Mutating a minibinder against a zinc-ribbon domain-containing protein

The target is a zinc-ribbon domain-containing protein from Ectothiorhodospira magna.

Target sequence: MERCPNCRARVEGTDPCRRCGMALTLLVATQQTARNLTGQALEQLAQDRPQAARRLLTQAVALHRTPLNVRLLDWVTAMCPLAQTDAVVKGARAADAG

Starting binder sequence: SEEELVEKYKGDPKAFLESEDFKKEVEYVKENGSGPAAALVTAGIDIAKEALEEAEDEEEAKETAALVTILIYIILKEGKKLLKKQ

Modelled complex:
């Protein structure tokens, strides 16, 4: 790693980054966790569990926001209303959300 | 079947996305599906293509290929499922 992914300062083998204080090992581990959550979300979606997939992608975006996991979250979110049409009965969902 | 098509192109999701097999499946969904179904399929395809283009090195490309393979399977499976709800 030549430059800090947060501030683009030269890293020179230091951890944390000397300019911004970003913990570089923690950053890499967090990004790996977000990628793992994204893969788990797709596995849940393949099993016809779009709500679980959405929750996993929400967590992935919270850890490491990327164009890929944001687009996947939006995509799965659009699927949730279609899957929910059978589950929405008499507005009980709105009361449950409170 | 969707599983057979995914297995046929295993390890090369870019080739699958560009294949006539995939194009035929997508066109079937677009011709027989509702507007929302076609939009979901199109958005999924765009996500898959962009993900493959954004991979920066060989290790990232391998991880991305695995994700896109699953994504393509989901696109085909969900496209057919949405046709039933038209």
């Amino acid at each position: 790693m030549e430059r800090c992914p947060n501030c683009r300062a030269r890293v020179e083998g230091t951890d944390p980054c000397r300019r911004c204080g970003m913990a570089l090992t923690l950053l890499v581990a967090t990004q790996q966790t977000a990628r793992n959550l994204t893969g788990q979300a797709l596995e849940q979606l393949a099993q016809d569990r779009p709500q679980a997939a959405r929750r996993l992608l929400t967590q992935a975006v919270a850890l490491h926001r990327t164009p890929l996991n944001v687009r996947l979250l939006d995509w799965v979110t659009a699927m949730c209303p279609l899957a929910q049409t059978d589950a929405v009965v008499k507005g009980a969902r709105a009361a449950d959300a409170g | 079947s969707e599983e057979e098509l995914v297995e046929k192109y295993k390890g090369d999701p870019k080739a699958f996305l560009e294949s006539e097999d995939f194009k035929k499946e997508v066109e079937y969904v677009k011709e027989n599906g509702s507007g929302p179904a076609a939009a979901l399929v199109t958005a999924g395809i765009d996500i898959a293509k962009e993900a493959l283009e954004e991979a920066e090195d060989e290790e990232e490309a391998k991880e991305t290929a695995a994700l896109v393979t699953i994504l393509i399977y989901i696109i085909l499976k969900e496209g057919k499922k949405l046709l039933k709800k038209q």

All structures and binding effects described here came from computation rather than measurement.

Round 1 made Glu63Gln/Ile74Val in the binder's fifth helix. Glu63 had formed a salt bridge with target Arg35, and Ile74 had sat against target Leu42, Leu45, Ala46 and Trp75. The modelled interaction got stronger, and this design became the baseline. Gln63 lay along Arg35 and hydrogen-bonded to it, while Val74 kept the same neighbours except Leu42. The smaller valine may have fitted more comfortably, but either mutation could have supplied the gain.

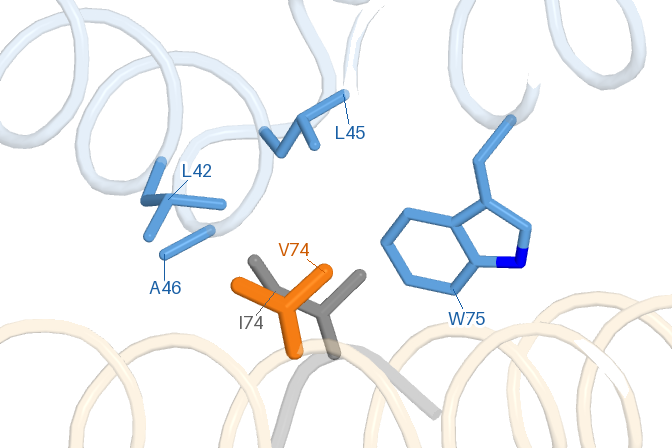
Ile74Val beside target Leu42, Leu45, Ala46 and Trp75, with the old side chain gray, the new one orange and the target's residues blue. Each close-up shows one of several predicted models, with close polar atoms joined by dashes; the text follows the consensus of the predictions, so the two can differ.

Round 2 tried Glu50Tyr/Leu71Trp. Glu50, in the binder's fourth helix, had a salt bridge to target Arg71, while Leu71, in the fifth, met target Leu42, Leu72 and Trp75. The variant was a poorer predicted binder and was dropped. Tyr50 touched target Pro67, Leu68 and Arg71 but could not pair charges. Trp71 kept the leucine's partners, yet binder Leu67 lost target Thr38 and binder Ile75 lost target Trp75. The missing salt bridge or crowding by the tryptophan could explain the decline.

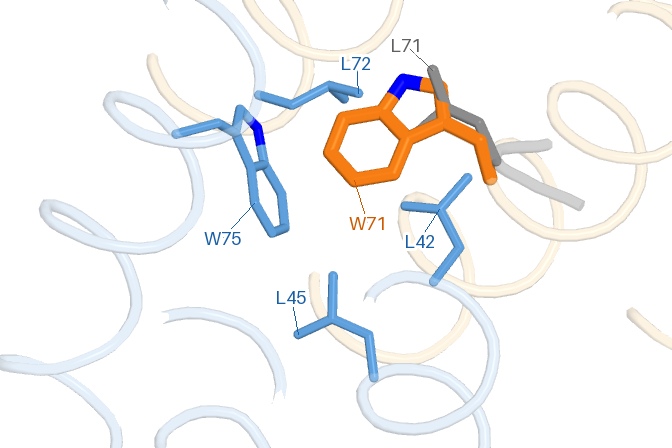
Leu71Trp with target Leu42, Leu45, Leu72 and Trp75.

In round 3 came Leu67Val/Lys81Ala, both in the fifth helix. Leu67 had rested on target Thr38 and Leu42, and Lys81 had a salt bridge to target Asp48. The predicted effect was neutral, so the baseline stayed. Val67 touched target Leu68 instead, and Ala81 made no lasting contact. Binder Lys85 took over the bridge to Asp48, which may have offset the loss.

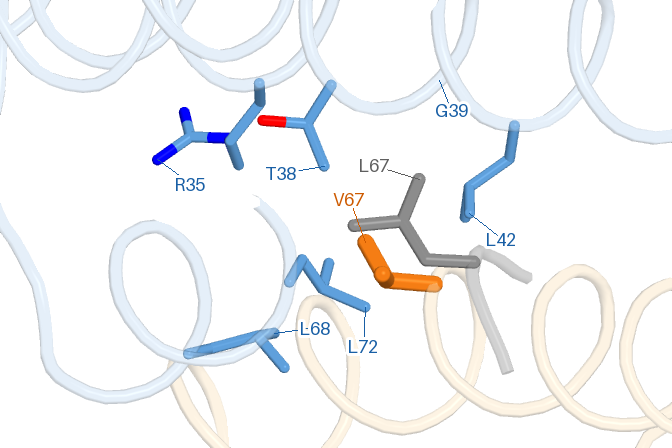
Leu67Val with target Arg35, Thr38, Gly39, Leu42, Leu68 and Leu72.

Round 4 introduced Gln63Met/Lys81Tyr, replacing the binder's partners for target Arg35 and Asp48, respectively. The modelled interaction was about as strong as before, and neither mutation was kept. Met63 lay against Arg35 without the hydrogen bond, and Tyr81 found no regular partner. Neither polar link therefore seemed essential.

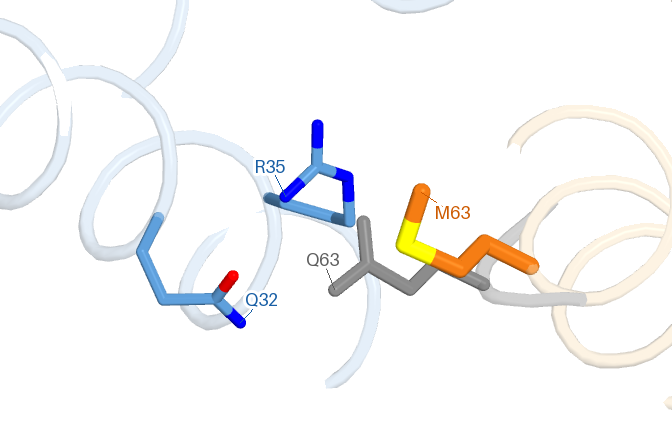
Gln63Met near target Gln32 and Arg35.

The mutations in round 5 were Leu71Met/Tyr73Gln. Binder Leu71 had contacted target Leu42, Leu72 and Trp75, and nearby Tyr73 had leaned on target Ala46. This made neither a better nor a poorer predicted binder, and the baseline held. Met71 retained the leucine's contacts, probably because it is also nonpolar and similar in size. Gln73 only grazed Ala46, suggesting that the ring had contributed little.

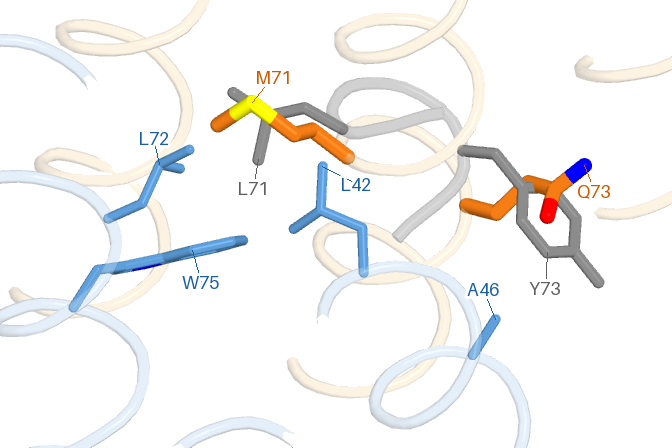
Leu71Met/Tyr73Gln with target Leu42, Ala46, Leu72 and Trp75.

Round 6 tested Val74Asp alone, where the binder's valine had nestled among target Leu45, Ala46 and Trp75. The predicted effect was strongly negative, and the mutation was discarded. The binder could no longer be placed reliably on the target. The likely cause was a carboxylate forced to shed its water in a nonpolar site with no positive partner.

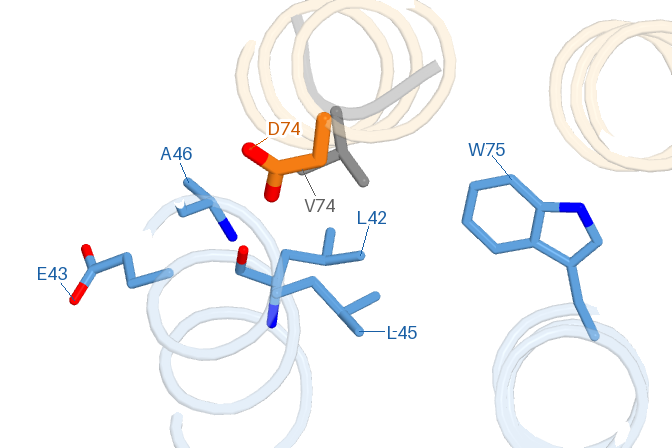
Val74Asp, laid onto the earlier design's pose, with target Leu42, Glu43, Leu45, Ala46 and Trp75.

Round 7 combined Glu54Asp/Leu71Lys. Glu54, in the fourth helix, had a salt bridge to target Arg71, and binder Leu71 lay against target Leu42, Leu72 and Trp75. The modelled interaction got much weaker, leaving the baseline in place. No trustworthy bound arrangement emerged. Burying lysine's charge among nonpolar groups seemed the likelier problem, although the shorter acid at 54 was not tested separately.

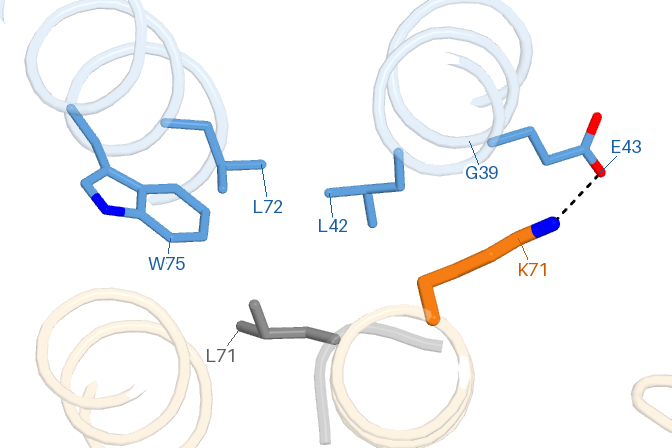
Leu71Lys with target Gly39, Leu42, Glu43, Leu72 and Trp75.

Round 8 made Glu54Asn/Ile70Met, changing that same partner of target Arg71 and a fifth-helix residue that touched target Leu42. There was little predicted effect, and the pair was set aside. Met70 still reached Leu42, while Asn54 lost regular contact with the target. That salt bridge appeared dispensable, perhaps because binder Glu50 also paired with Arg71.

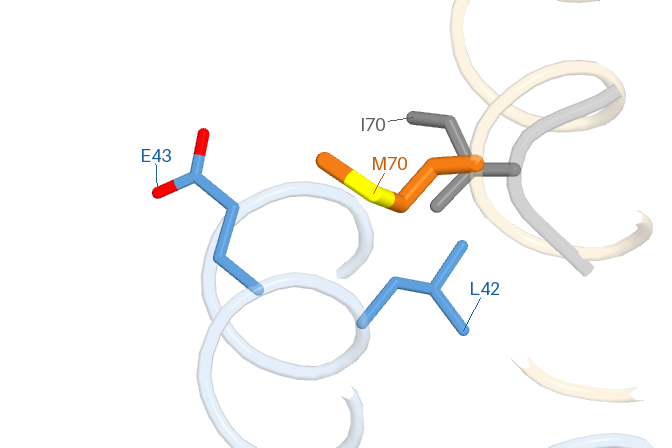
Ile70Met beside target Leu42 and Glu43.

Round 9 brought Ile75Thr, at a fifth-helix residue that had rested against the target's Trp75. The modelled interaction hardly changed, and the baseline remained. Thr75 still touched the ring, and binder Leu40 came to lie against it too. Threonine is branched like isoleucine and has a methyl group, which apparently sufficed here.

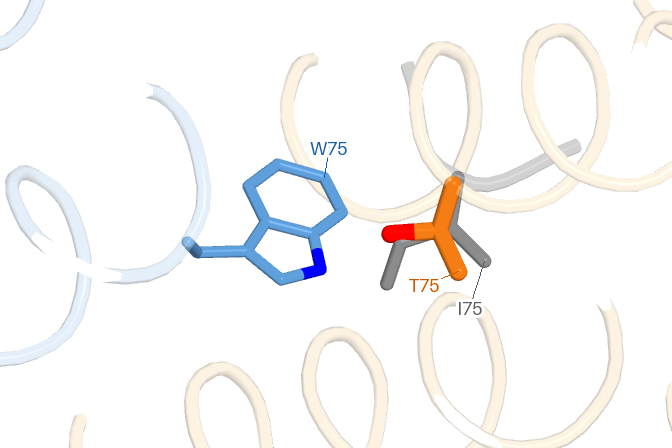
Binder Ile75Thr next to target Trp75.

In round 10 the mutation was Gly44Trp, in the fourth helix, where the glycine had only brushed target Trp75. The result was a far poorer predicted binder and was not retained. Its position on the target became uncertain, so no new contacts could be assigned. Glycine's lack of a side chain probably left room for the target's ring, space that another tryptophan would have blocked.

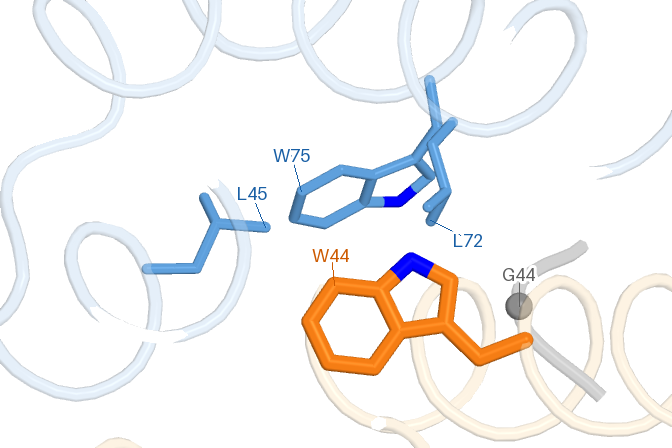
Gly44Trp with target Leu45, Leu72 and Trp75.

Round 11 tested Glu78Ile in the fifth helix, where the glutamate had lain against target Met79. The predicted effect was positive, and the variant became the new baseline. Ile78 contacted both Met79 and Trp75 of the target. Binder Val74 reached target Leu42, although binder Lys77 lost its hydrogen bond to the backbone of target Ala46. A hydrocarbon side chain probably suited this oily surface better. It also removed a negative charge that had been close to target Asp48 in the starting design.

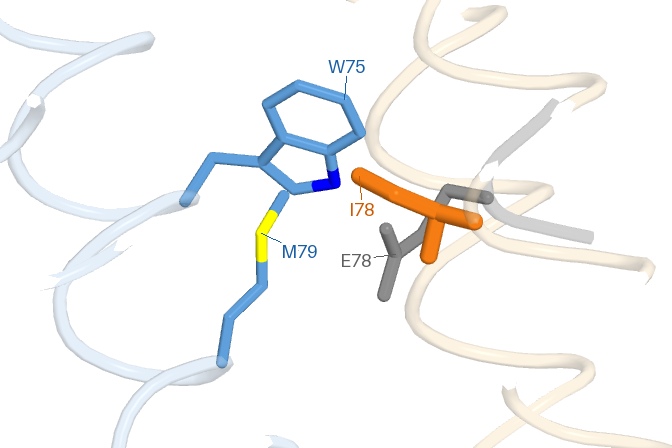
Glu78Ile with target Trp75 and Met79.

Round 12 paired Glu50Asp/Val74Ser. Binder Glu50 had bridged to target Arg71, and Val74 had touched target Leu42, Leu45, Ala46 and Trp75. The modelled interaction stayed roughly level, so neither mutation was carried forward. Asp50 preserved its salt bridge, though binder Glu54 lost its own. Ser74 exchanged nonpolar contacts for a hydrogen bond to the backbone of Leu42, and binder Ile78 reached Leu45. These compensations, and serine's lack of charge, may explain why it was tolerated where aspartate had not been.

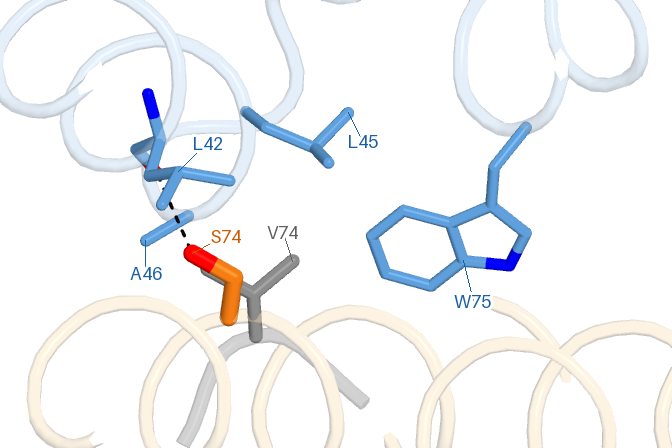
Val74Ser with target Leu42, Leu45, Ala46 and Trp75.

Round 13 introduced Pro36Glu/Lys85Ala, in the binder's fourth and fifth helices, respectively. Neither original residue had persistent contact with the target. This was a better predicted binder, and it became the baseline. The new residues also lacked lasting contacts, so the interface did not explain the gain. An effect on helix stability or overall charge was possible, but neither mutation could be credited alone.

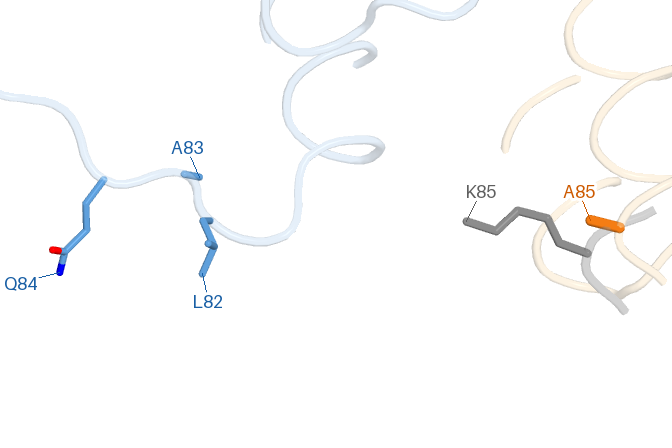
Lys85Ala with target Leu82, Ala83 and Gln84.

Round 14 made Gly44Ile/Leu71Tyr. Binder Gly44 had skimmed target Trp75, and Leu71 had met the same ring along with target Leu42 and Leu72. The predicted effect was sharply negative, and both were dropped. The complex had no dependable modelled geometry. Both mutations added bulk around Trp75, so crowding was plausible, in keeping with the earlier tryptophans at these positions, though the blame could not be divided.

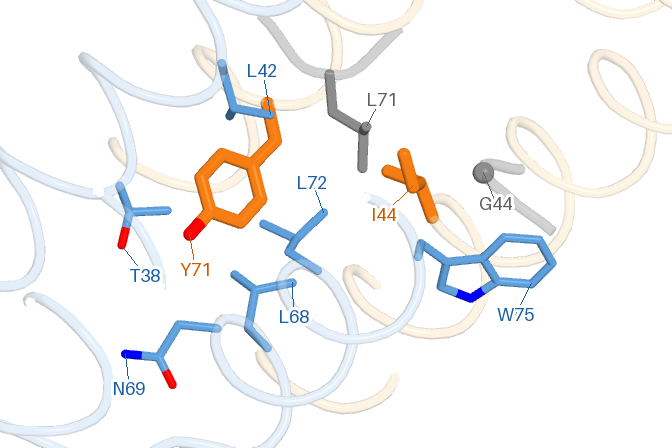
Gly44Ile/Leu71Tyr with target Thr38, Leu42, Leu68, Asn69, Leu72 and Trp75.

Round 15 tried Ala43Ser, at a fourth-helix residue in marginal contact with target Trp75. The modelled interaction was essentially unchanged, and the baseline stood. Serine touched the ring just as lightly, so its hydroxyl apparently had little to offer or disturb.

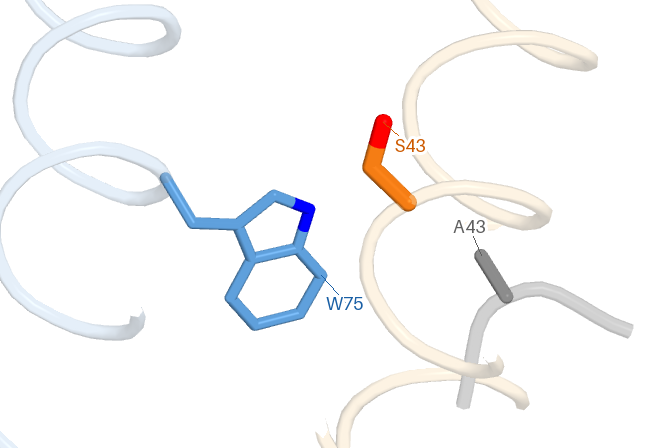
Ala43Ser beside target Trp75.

In round 16, Ile70Glu replaced a binder residue resting on target Leu42. The predicted effect was negligible, and the mutation was not adopted. Glu70 still lay against Leu42. Since methionine had also been tolerated, this position probably sat at the rim, where the carbon stem of a side chain could touch the target while its tip stayed in water.

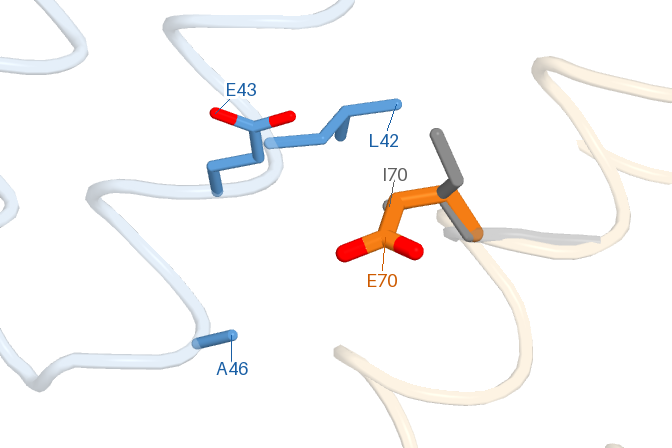
Ile70Glu with target Leu42, Glu43 and Ala46.

Round 17 tested Ala43Ser/Asp57Gly. Binder Ala43 had grazed target Trp75, while Asp57, in a loop, had no regular target partner. The variant was a comparable predicted binder and did not replace the baseline. Ser43 kept the faint contact and Gly57 gained none, suggesting that this loop residue mattered little to the interface.

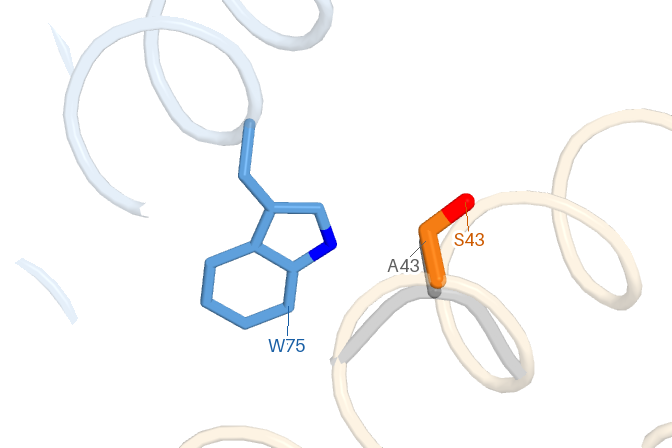
Ala43Ser and target Trp75.

Round 18 made Glu4Ala/Ala43Ser. Glu4, in the binder's first helix, had no lasting target contact, and Ala43 lay at the edge of target Trp75. The modelled interaction got neither stronger nor weaker, and the baseline was kept. Ala4 gained no partner and Ser43 again only brushed the ring, which probably explained the indifference.

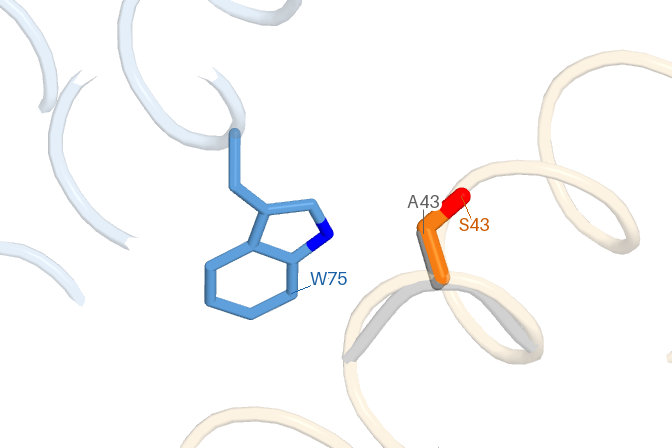
Ala43Ser shown with target Trp75.

The best design overall was the baseline from round 13, carrying Pro36Glu/Glu63Gln/Ile74Val/Glu78Ile/Lys85Ala. It was a far better predicted binder than the starting design, with a confidently modelled interface.

Final binder sequence: SEEELVEKYKGDPKAFLESEDFKKEVEYVKENGSGEAAALVTAGIDIAKEALEEAEDEEEAKQTAALVTILIYVILKIGKKLLKAQ

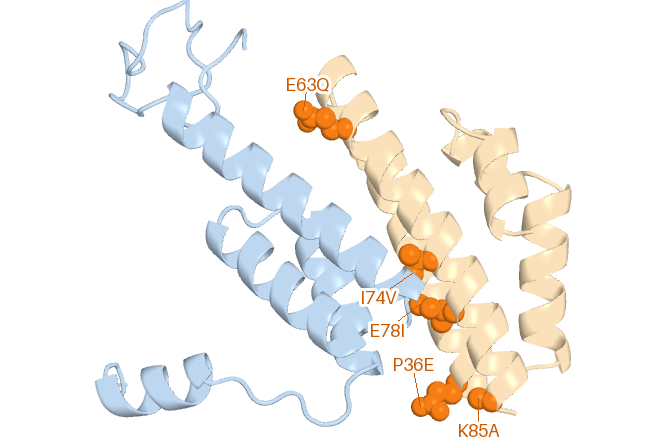
The whole final complex, with the target pale blue, the binder pale orange and the side chains that differ from the start as orange spheres.

Taken together, the predictions favored a binder whose fourth and fifth helices covered the target's nonpolar surface of Leu42, Leu45, Ala46, Leu72, Trp75 and Met79. At the centre, they favored leucine or methionine at binder position 71, a small uncharged residue such as valine at 74, isoleucine over glutamate at 78, and glycine at 44. Binder Ile47, against target Arg71, Leu72 and Trp75, and binder Leu40, with a backbone hydrogen bond to Trp75, also belonged to this interface but were never varied.

Around that centre, the best design kept an acid at binder position 50 for target Arg71 and glutamine at 63 for target Arg35. The salt bridges from binder Glu54 and Lys81 appeared optional, and positions 43, 67, 70, 73 and 75 accepted the substitutions tried. The predictions most clearly disfavored aspartate at 74 and bulk at 44, and, from paired mutations only, lysine or a large aromatic ring at 71.